Researcher: The target is a VOC family protein from Hyphomicrobiales: MQLWQNSKEYPLTSTDLKFRGGRNIAMKLPPHQYEATITFYRDTLGLDVKQTSDNSHAVDYGPIRLWLDRCVKASHAELWLDIGTNDTKAAAQHLAQKDVVRCDAIEELPANFDGYWIASPAGVVHIVSGYEDSGAV

The starting nanobody, numbered sequentially, is: QVKLQESGGGLVQPGGSLRLSCASSVPIFSFDIVGWYRQAPGKQRELVAGIRPFGRRDYADSVKGRFTISRDDAKNTVFLQMNSLTTEDTAVYYCNAKDFSGKDTYDYWGQGTQVTVSS

Computed backbone of the complex, before any changes:
């Protein structure tokens, strides 16, 4: 029987929930550490660093896009990760059934943004958002 | 062939509001940053608002609290809600999308939409 092969030839039902790791990491930095951190990646390590706004830089970190964000509310540096899913509503139900903590108040998302914030068991913040599974080929 | 098309510009009185839209020919989530720039006569083009992965929004200081950027991924559209407009907001507003590739930044631009704030 070719159950998984059928999913690649025909769309799977929404009940076949999938997750994959994303390619973005946001380093949320207290203001007093922000400039020194930019200097470290750009000048000490020699990585490509682009300023993207008054309060953010993007670091070319190989397969990862590393965002350096000035965060006035932060008391220490944190790394926030992303997780893609083929069905954000089903993922929310699944995560709730597993008692995964939502933390949507941590940072406001735009209206109609297809995603939400969760905390892992170790307290690591992740955004959960949608993706197309068929684009993996 | 990325195409960005703005709409919603026009003439408005000081204190008024406008909502700009930018329709994209490709999914908005495929860009690293999508947003709005503006250019007043005789001035350099300046960032107004941007939205990036993780949904972070960035605004120019001159528009904070008055303008709100949002996006609707299902409609491949980015919006700029502009409230409490002043004559200093008069400019051509451009939709912009950015893809990063190593040292390079690839920019895609709309044709622009005129916003005029005049009593």
């Amino acid at each position: 029987m070719q159950l998984w092969q059928n999913s690649k030839e025909y769309p799977l039902t929404s009940t076949d929930l999938k997750f994959r790791g994303g390619r973005n990491i946001a380093m949320k930095l207290p203001p007093h550490q922000y400039e020194a951190t930019i200097t470290f990646y750009r000048d000490t390590l020699g990585l490509d660093v682009k300023q993207t706004s008054d309060n953010s830089h993007a670091v070319d970190y190989g397969p990862i896009r590393l965002w350096l964000d000035r965060c006035v509310k932060a008391s220490h540096a944190e790394l926030w990760l992303d997780i893609g899913t083929n069905d954000t509503k089903a993922a929310a139900q699944h995560l709730a059934q597993k008692d995964v903590v939502r933390c949507d108040a941590i940072e406001e998302l735009p209206a109609n943004f297809d995603g939400y914030w969760i905390a892992s068991p170790a307290g690591v913040v992740h955004i959960v958002s949608g993706y197309e599974d068929s684009g993996a080929v | 062939q990325v195409k960005l098309q703005e709409s919603g510009g026009g003439l408005v009185q000081p204190g008024g509001s406008l909502r700009l839209s930018c329709a994209s020919s490709v999914p908005i989530f495929s860009f690293d940053i999508v947003g709005w720039y503006r250019q007043a006569p005789g001035k350099q083009r300046e960032l107004v608002a941007g939205i990036r992965p993780f949904g972070r929004r960035d605004y120019a200081d001159s528009v904070k609290g008055r303008f709100t950027i949002s996006r609707d991924d299902a409609k491949n559209t980015v919006f700029l809600q502009m409230n409490s407009l002043t004559t200093e907001d008069t400019a051509v507003y451009y939709c912009n999308a950015k893809d990063f590739s190593g040292k390079d930044t690839y920019d895609y631009w709309g044709q622009g939409t005129q916003v005029t704030v005049s009593s």

Modeller: All structures and binding outcomes here come from computed models of the complex, not from measurements.

Researcher: The binder's Pro27, in CDR1, has no steady target contact. Does P27D send predicted binding up, down, or leave it flat?

Modeller: Down. The variant has no reliable pose, so contacts cannot explain why. The starting design remains the incumbent.

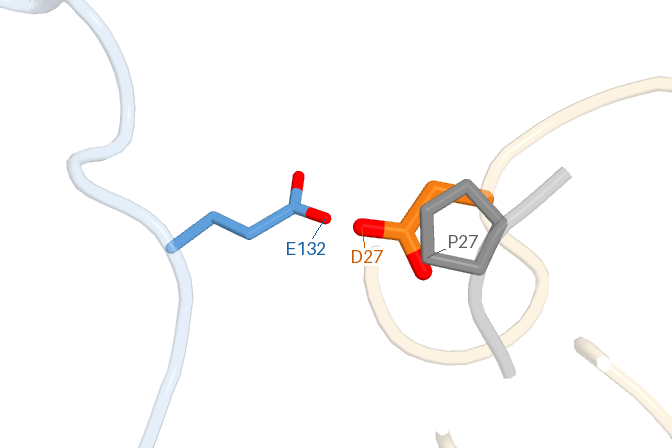
P27D with target Glu132, showing the old side chain in gray, the new in orange and the target in blue. Only one of the repeated predictions is pictured each time, with dashes for its possible hydrogen bonds; only those that persist from model to model count as bonds in the text.

Researcher: Gly55 in CDR2 grazes target Glu108, Leu109, Pro110 and Phe113. True or false: G55A weakens predicted binding.

Modeller: False, it is predicted to be far stronger. Ala55 rests against target Pro110 and Phe113, its methyl probably filling a small hydrophobic gap. Although binder Arg57 loses its salt bridge to target Glu108, G55A carries forward.

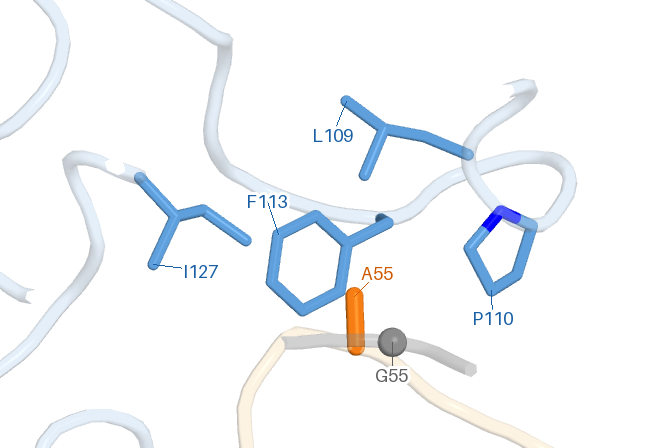
G55A with target Leu109, Pro110, Phe113 and Ile127.

Researcher: Arg52 in CDR2 touches target Trp67, hydrogen-bonds to Ser56 and pairs with Asp69. Does R52K weaken or strengthen the modelled association?

Modeller: It weakens it. Lysine keeps target Trp67 and bonds to Ser53, but loses Ser56 and Asp69, which may account for the drop.

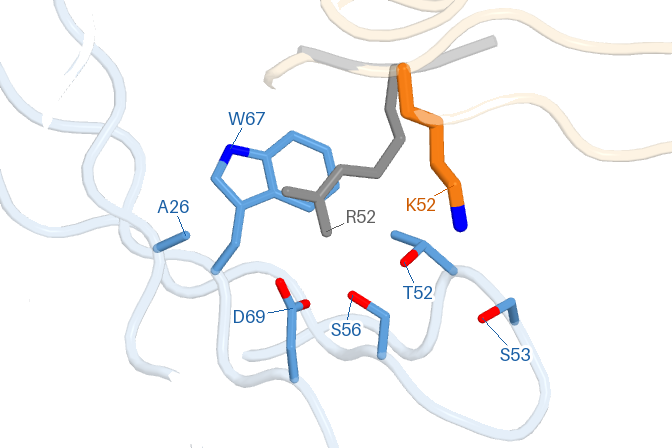
R52K with target Ser53, Ser56, Trp67 and Asp69.

Researcher: Next, R52K comes with F54K and D58G. In CDR2, Phe54 sits in a target pocket including Ile25, Trp80, Leu81, Trp117 and Ile127, while Asp58 touches target Ser53. Which is predicted to bind more tightly, variant or incumbent?

Modeller: The incumbent, by far. No dependable pose emerges. A charge in that hydrophobic pocket is a plausible cause, but the mutations are not separated here.

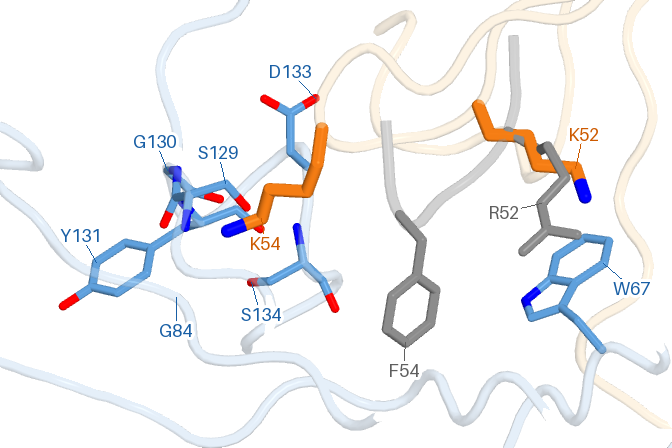
F54K and R52K laid onto the earlier pose, with target Trp67, Gly130 and Tyr131.

Researcher: A55M enlarges the binder's alanine lying against target Pro110 and Phe113. Is predicted binding up, down or flat?

Modeller: Sharply down. Methionine keeps both contacts and adds target Leu109, so lost contacts are no explanation. It may simply be too bulky. Ala55 stays.

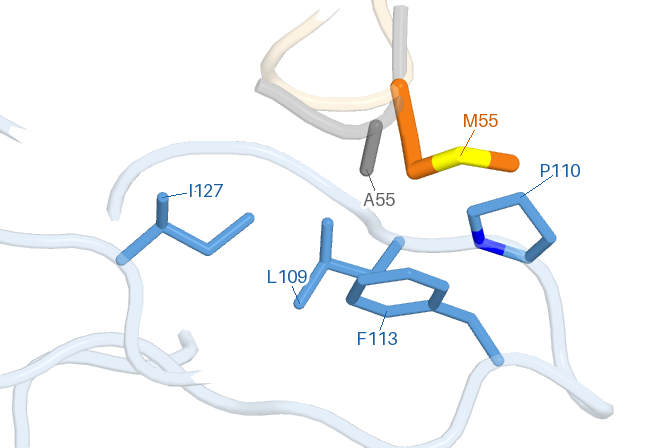
A55M with target Leu109, Pro110 and Phe113.

Researcher: Now P27D, F29Y and R52N together. Binder Pro27 has no steady partner, Phe29 in CDR1 touches target Glu132, and Arg52 holds target Ser56, Trp67 and Asp69. True or false: predicted binding weakens.

Modeller: False, it strengthens in the prediction, making this the incumbent. The pose shifts, and Tyr29 hydrogen-bonds to target Asn24, Asp82 and the Arg23 backbone. Asn52 touches target Trp67, Asp27 has no steady contact, and binder Asp32 gains a salt bridge to target Arg23. Tyrosine's bonds probably help, though this variant cannot apportion credit.

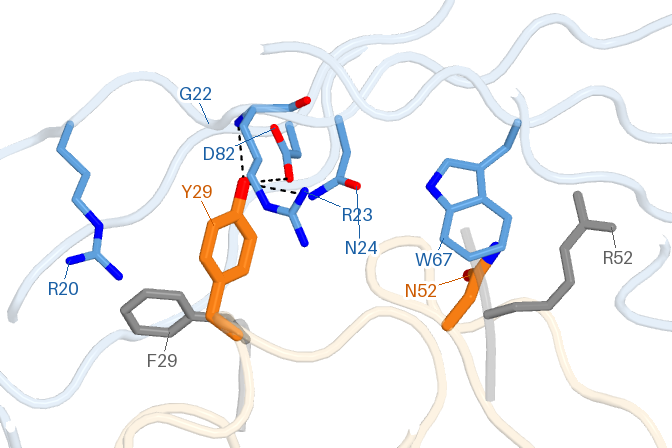
F29Y and R52N with target Arg23, Asn24, Trp67 and Asp82, the old binder laid onto the new pose.

Researcher: Val26 in CDR1 makes no lasting target contact. Does V26F weaken or strengthen the predicted association?

Modeller: It weakens it. Phenylalanine finds no partner either, and binder Tyr29 loses its bond to target Asn24, suggesting that the bulk disturbs the loop.

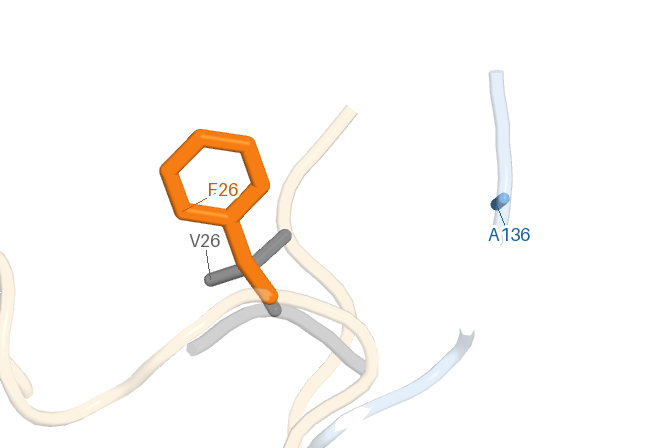
V26F with target Ala136.

Researcher: Take Y29F, A55N and F100Y. Tyr29 bonds to target Arg23, Asn24 and Asp82; Ala55 touches target Pro110 and Phe113; Phe100 in CDR3 lies across target Lys50, Thr52, Ala58 and Arg65. Is variant or incumbent expected to bind more tightly?

Modeller: The incumbent. Phe29 only touches target Gly22, Asn55 adds target Leu109, and Tyr100 keeps the same partners. The lost hydrogen bonds are a likely contributor.

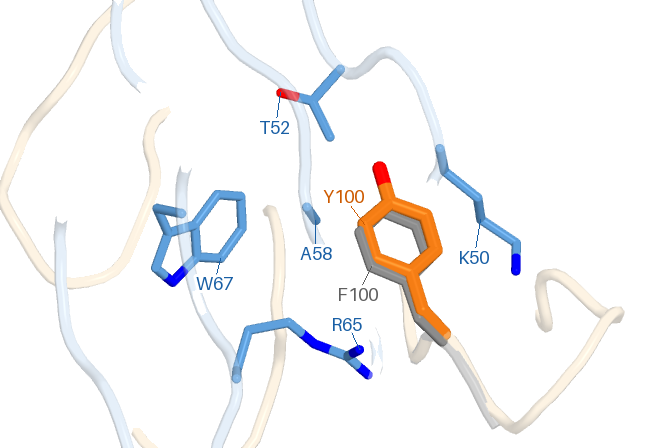
F100Y with target Lys50, Thr52, Ala58 and Arg65.

Researcher: F54R replaces the binder's ring in the pocket around target Trp80 and Trp117. Up, down or flat for predicted binding?

Modeller: Far down. The binder adopts a different pose, with arginine outside the pocket, pairing with target Asp69 but near the like-charged Lys28. Polar contacts apparently cannot replace a buried aromatic ring.

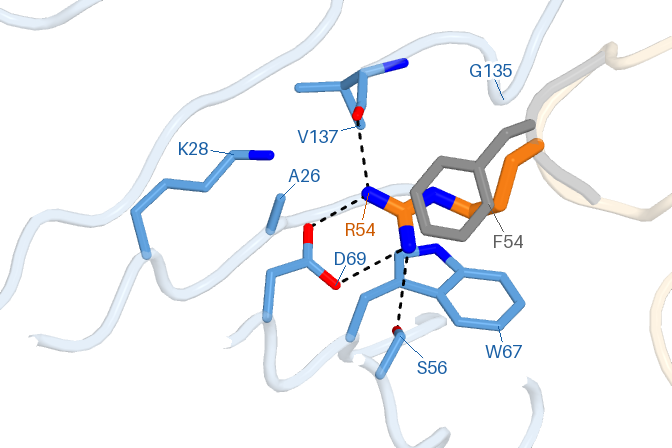
F54R with target Lys28, Ser56, Trp67 and Asp69, the old binder laid onto the new pose.

Researcher: Y29F and F100Y now come with K103G. Tyr29 and Phe100 have the contacts already described, and Lys103 in CDR3 pairs with target Asp48. True or false: modelled binding weakens.

Modeller: True, and greatly. Phe29 has no steady contact, Tyr100 keeps its partners, and Gly103 trades the salt bridge for backbone bonds to target Lys50 and Asp60. Losing side-chain anchors in both loops may be the cost.

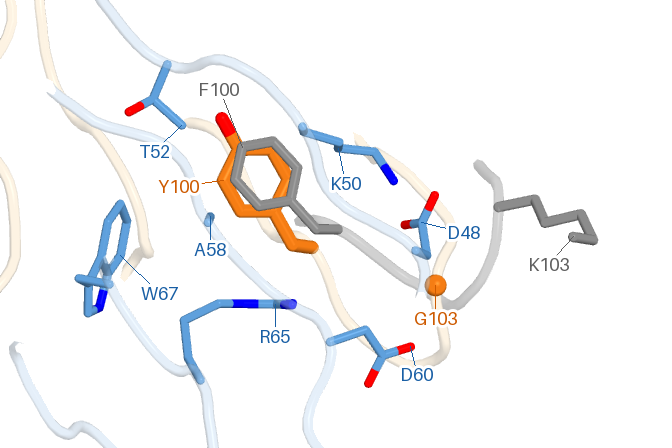
F100Y and K103G with target Asp48, Lys50, Asp60 and Arg65.

Researcher: Consider Y29F, P53N and R56Y. Besides the hydrogen-bonding Tyr29, this changes CDR2's Pro53, against target Asn24 and Trp67, and Arg56, paired with target Asp69 and Glu107. Which has tighter predicted binding, variant or incumbent?

Modeller: The incumbent, by a wide margin. Phe29 and Asn53 only skim the target, and Tyr56 touches target Asp69 without either salt bridge. Any of these losses could contribute.

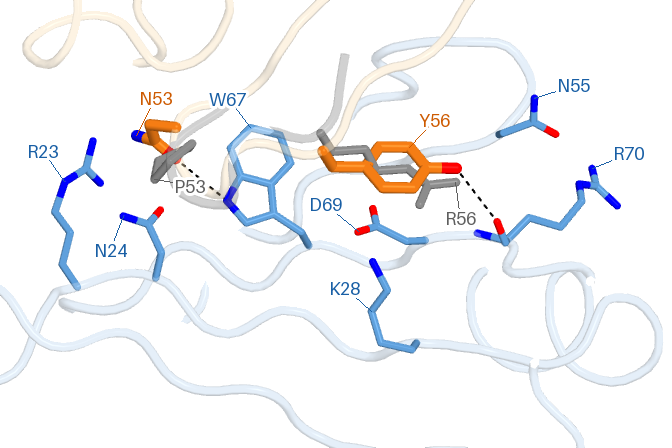
R56Y and P53N with target Asn24, Trp67, Asp69 and Arg70.

Researcher: Y29F alone removes the hydroxyl from the tyrosine bonded to target Arg23, Asn24 and Asp82. Does the computed association weaken or strengthen?

Modeller: It weakens. Phe29 loses those bonds and merely brushes target Ser129 and Gly130. This isolates the hydroxyl, which seems to hold the ring in its polar site.

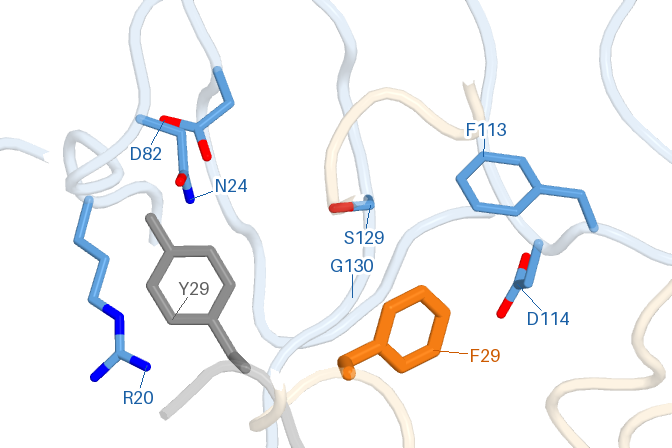
Y29F with target Asn24, Asp82, Ser129 and Gly130.

Researcher: What about F31Y, D32Y and D58S? In CDR1, Phe31 grazes target Arg23, and Asp32 pairs with target Arg23 and Arg65. Binder Asp58 touches target Ser53. Is predicted binding up, down or flat?

Modeller: Steeply down. The pose shifts: Tyr31 meets target Arg23 and Arg65, but Tyr32 disengages, Ser58 hardly makes contact, and Tyr29 loses its hydrogen bonds. Removing the acid between the target's arginines may be part of the reason.

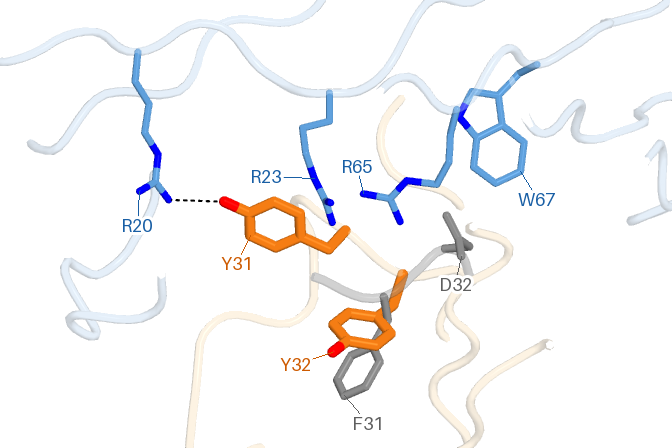
F31Y and D32Y with target Arg23, Arg65 and Trp67.

Researcher: F31E changes only that lightly engaged binder Phe31. True or false: it makes a weaker predicted binder.

Modeller: True, a much weaker one in the model. Glu31 pairs with target Arg20, but the pose shifts and Tyr29's hydrogen bonds disappear. The new salt bridge may pull CDR1 out of place.

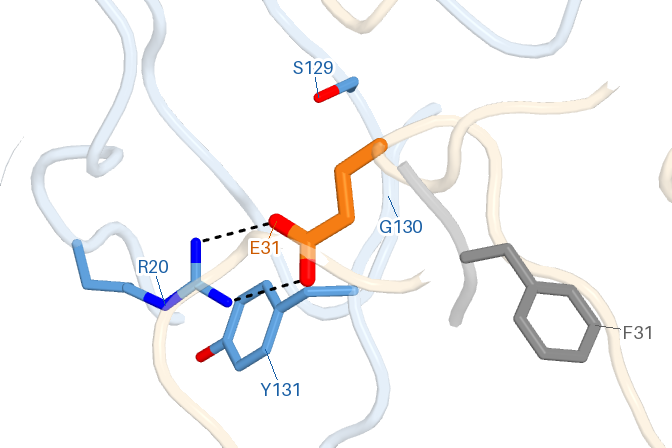
F31E with target Arg20, Gly130 and Tyr131, the old binder laid onto the new pose.

Researcher: Ile33 in CDR1 rests on target Thr52 and Trp67. Is I33L expected to weaken or strengthen the association?

Modeller: To weaken it greatly. Leucine keeps both contacts, yet binder Tyr29 loses its bonds to target Arg23 and Asn24. Isoleucine's branching perhaps supports the loop's shape.

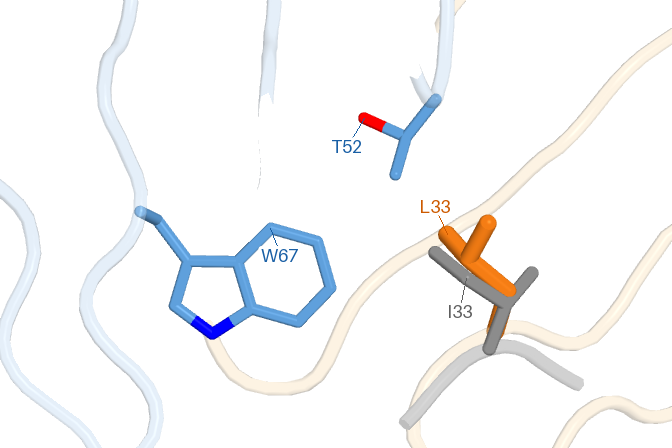
I33L with target Thr52 and Trp67.

Researcher: Arg57 in CDR2 touches target Pro110 and hydrogen-bonds to the Glu108 backbone. Which is predicted to bind more tightly, R57M or the incumbent?

Modeller: R57M, which becomes the incumbent. Methionine gives up the hydrogen bond and lies against target Glu108 and Pro110, suggesting that nonpolar packing suits this loop better than a charge.

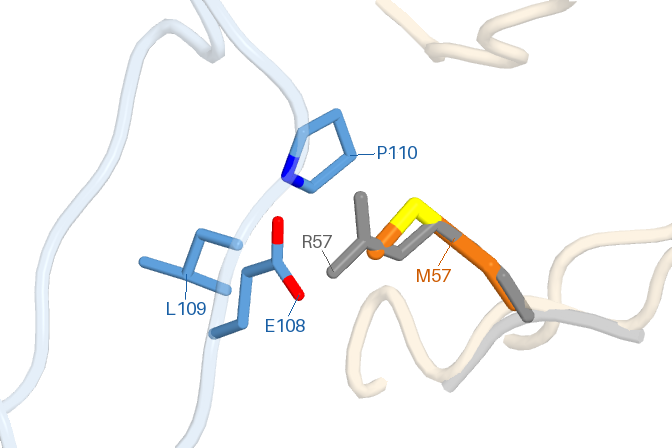
R57M with target Glu108, Leu109 and Pro110.

Researcher: Which design is best overall?

Modeller: The one carrying P27D, F29Y, R52N, G55A and R57M, with a confidently modelled interface and far stronger predicted binding than the start: QVKLQESGGGLVQPGGSLRLSCASSVDIYSFDIVGWYRQAPGKQRELVAGINPFARMDYADSVKGRFTISRDDAKNTVFLQMNSLTTEDTAVYYCNAKDFSGKDTYDYWGQGTQVTVSS

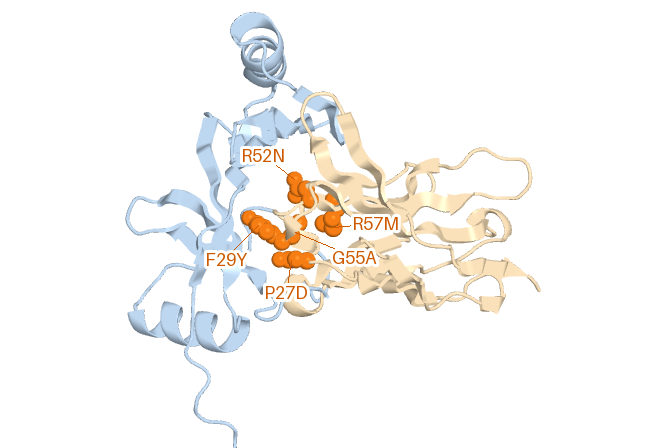
The final complex, with the target pale blue, the binder pale orange and side chains changed from the start as orange spheres.

Researcher: What does this target want from a binder?

Modeller: In CDR2, the predictions favor aromatic Phe54 in the hydrophobic pocket, small Ala55 against target Pro110 and Phe113, and nonpolar Met57 on the same target loop. In CDR1 they favor Tyr29 with its hydroxyl and beta-branched Ile33.

The binder's acidic Asp32, basic Arg56 and Lys103, and compact Pro53 also look worth keeping, though they change only in combinations. Aromatic Phe100 covers the patch around target Thr52 and Arg65. Binder Asp27 and Asn52 have no isolated benefit, although Asp27 pairs with target Arg20 in the final model.

The predictions argue against positive charge at binder position 54, bulk at 55, and changes at 26, 31 or 33 that unsettle Tyr29, even ones that look conservative or add a salt bridge.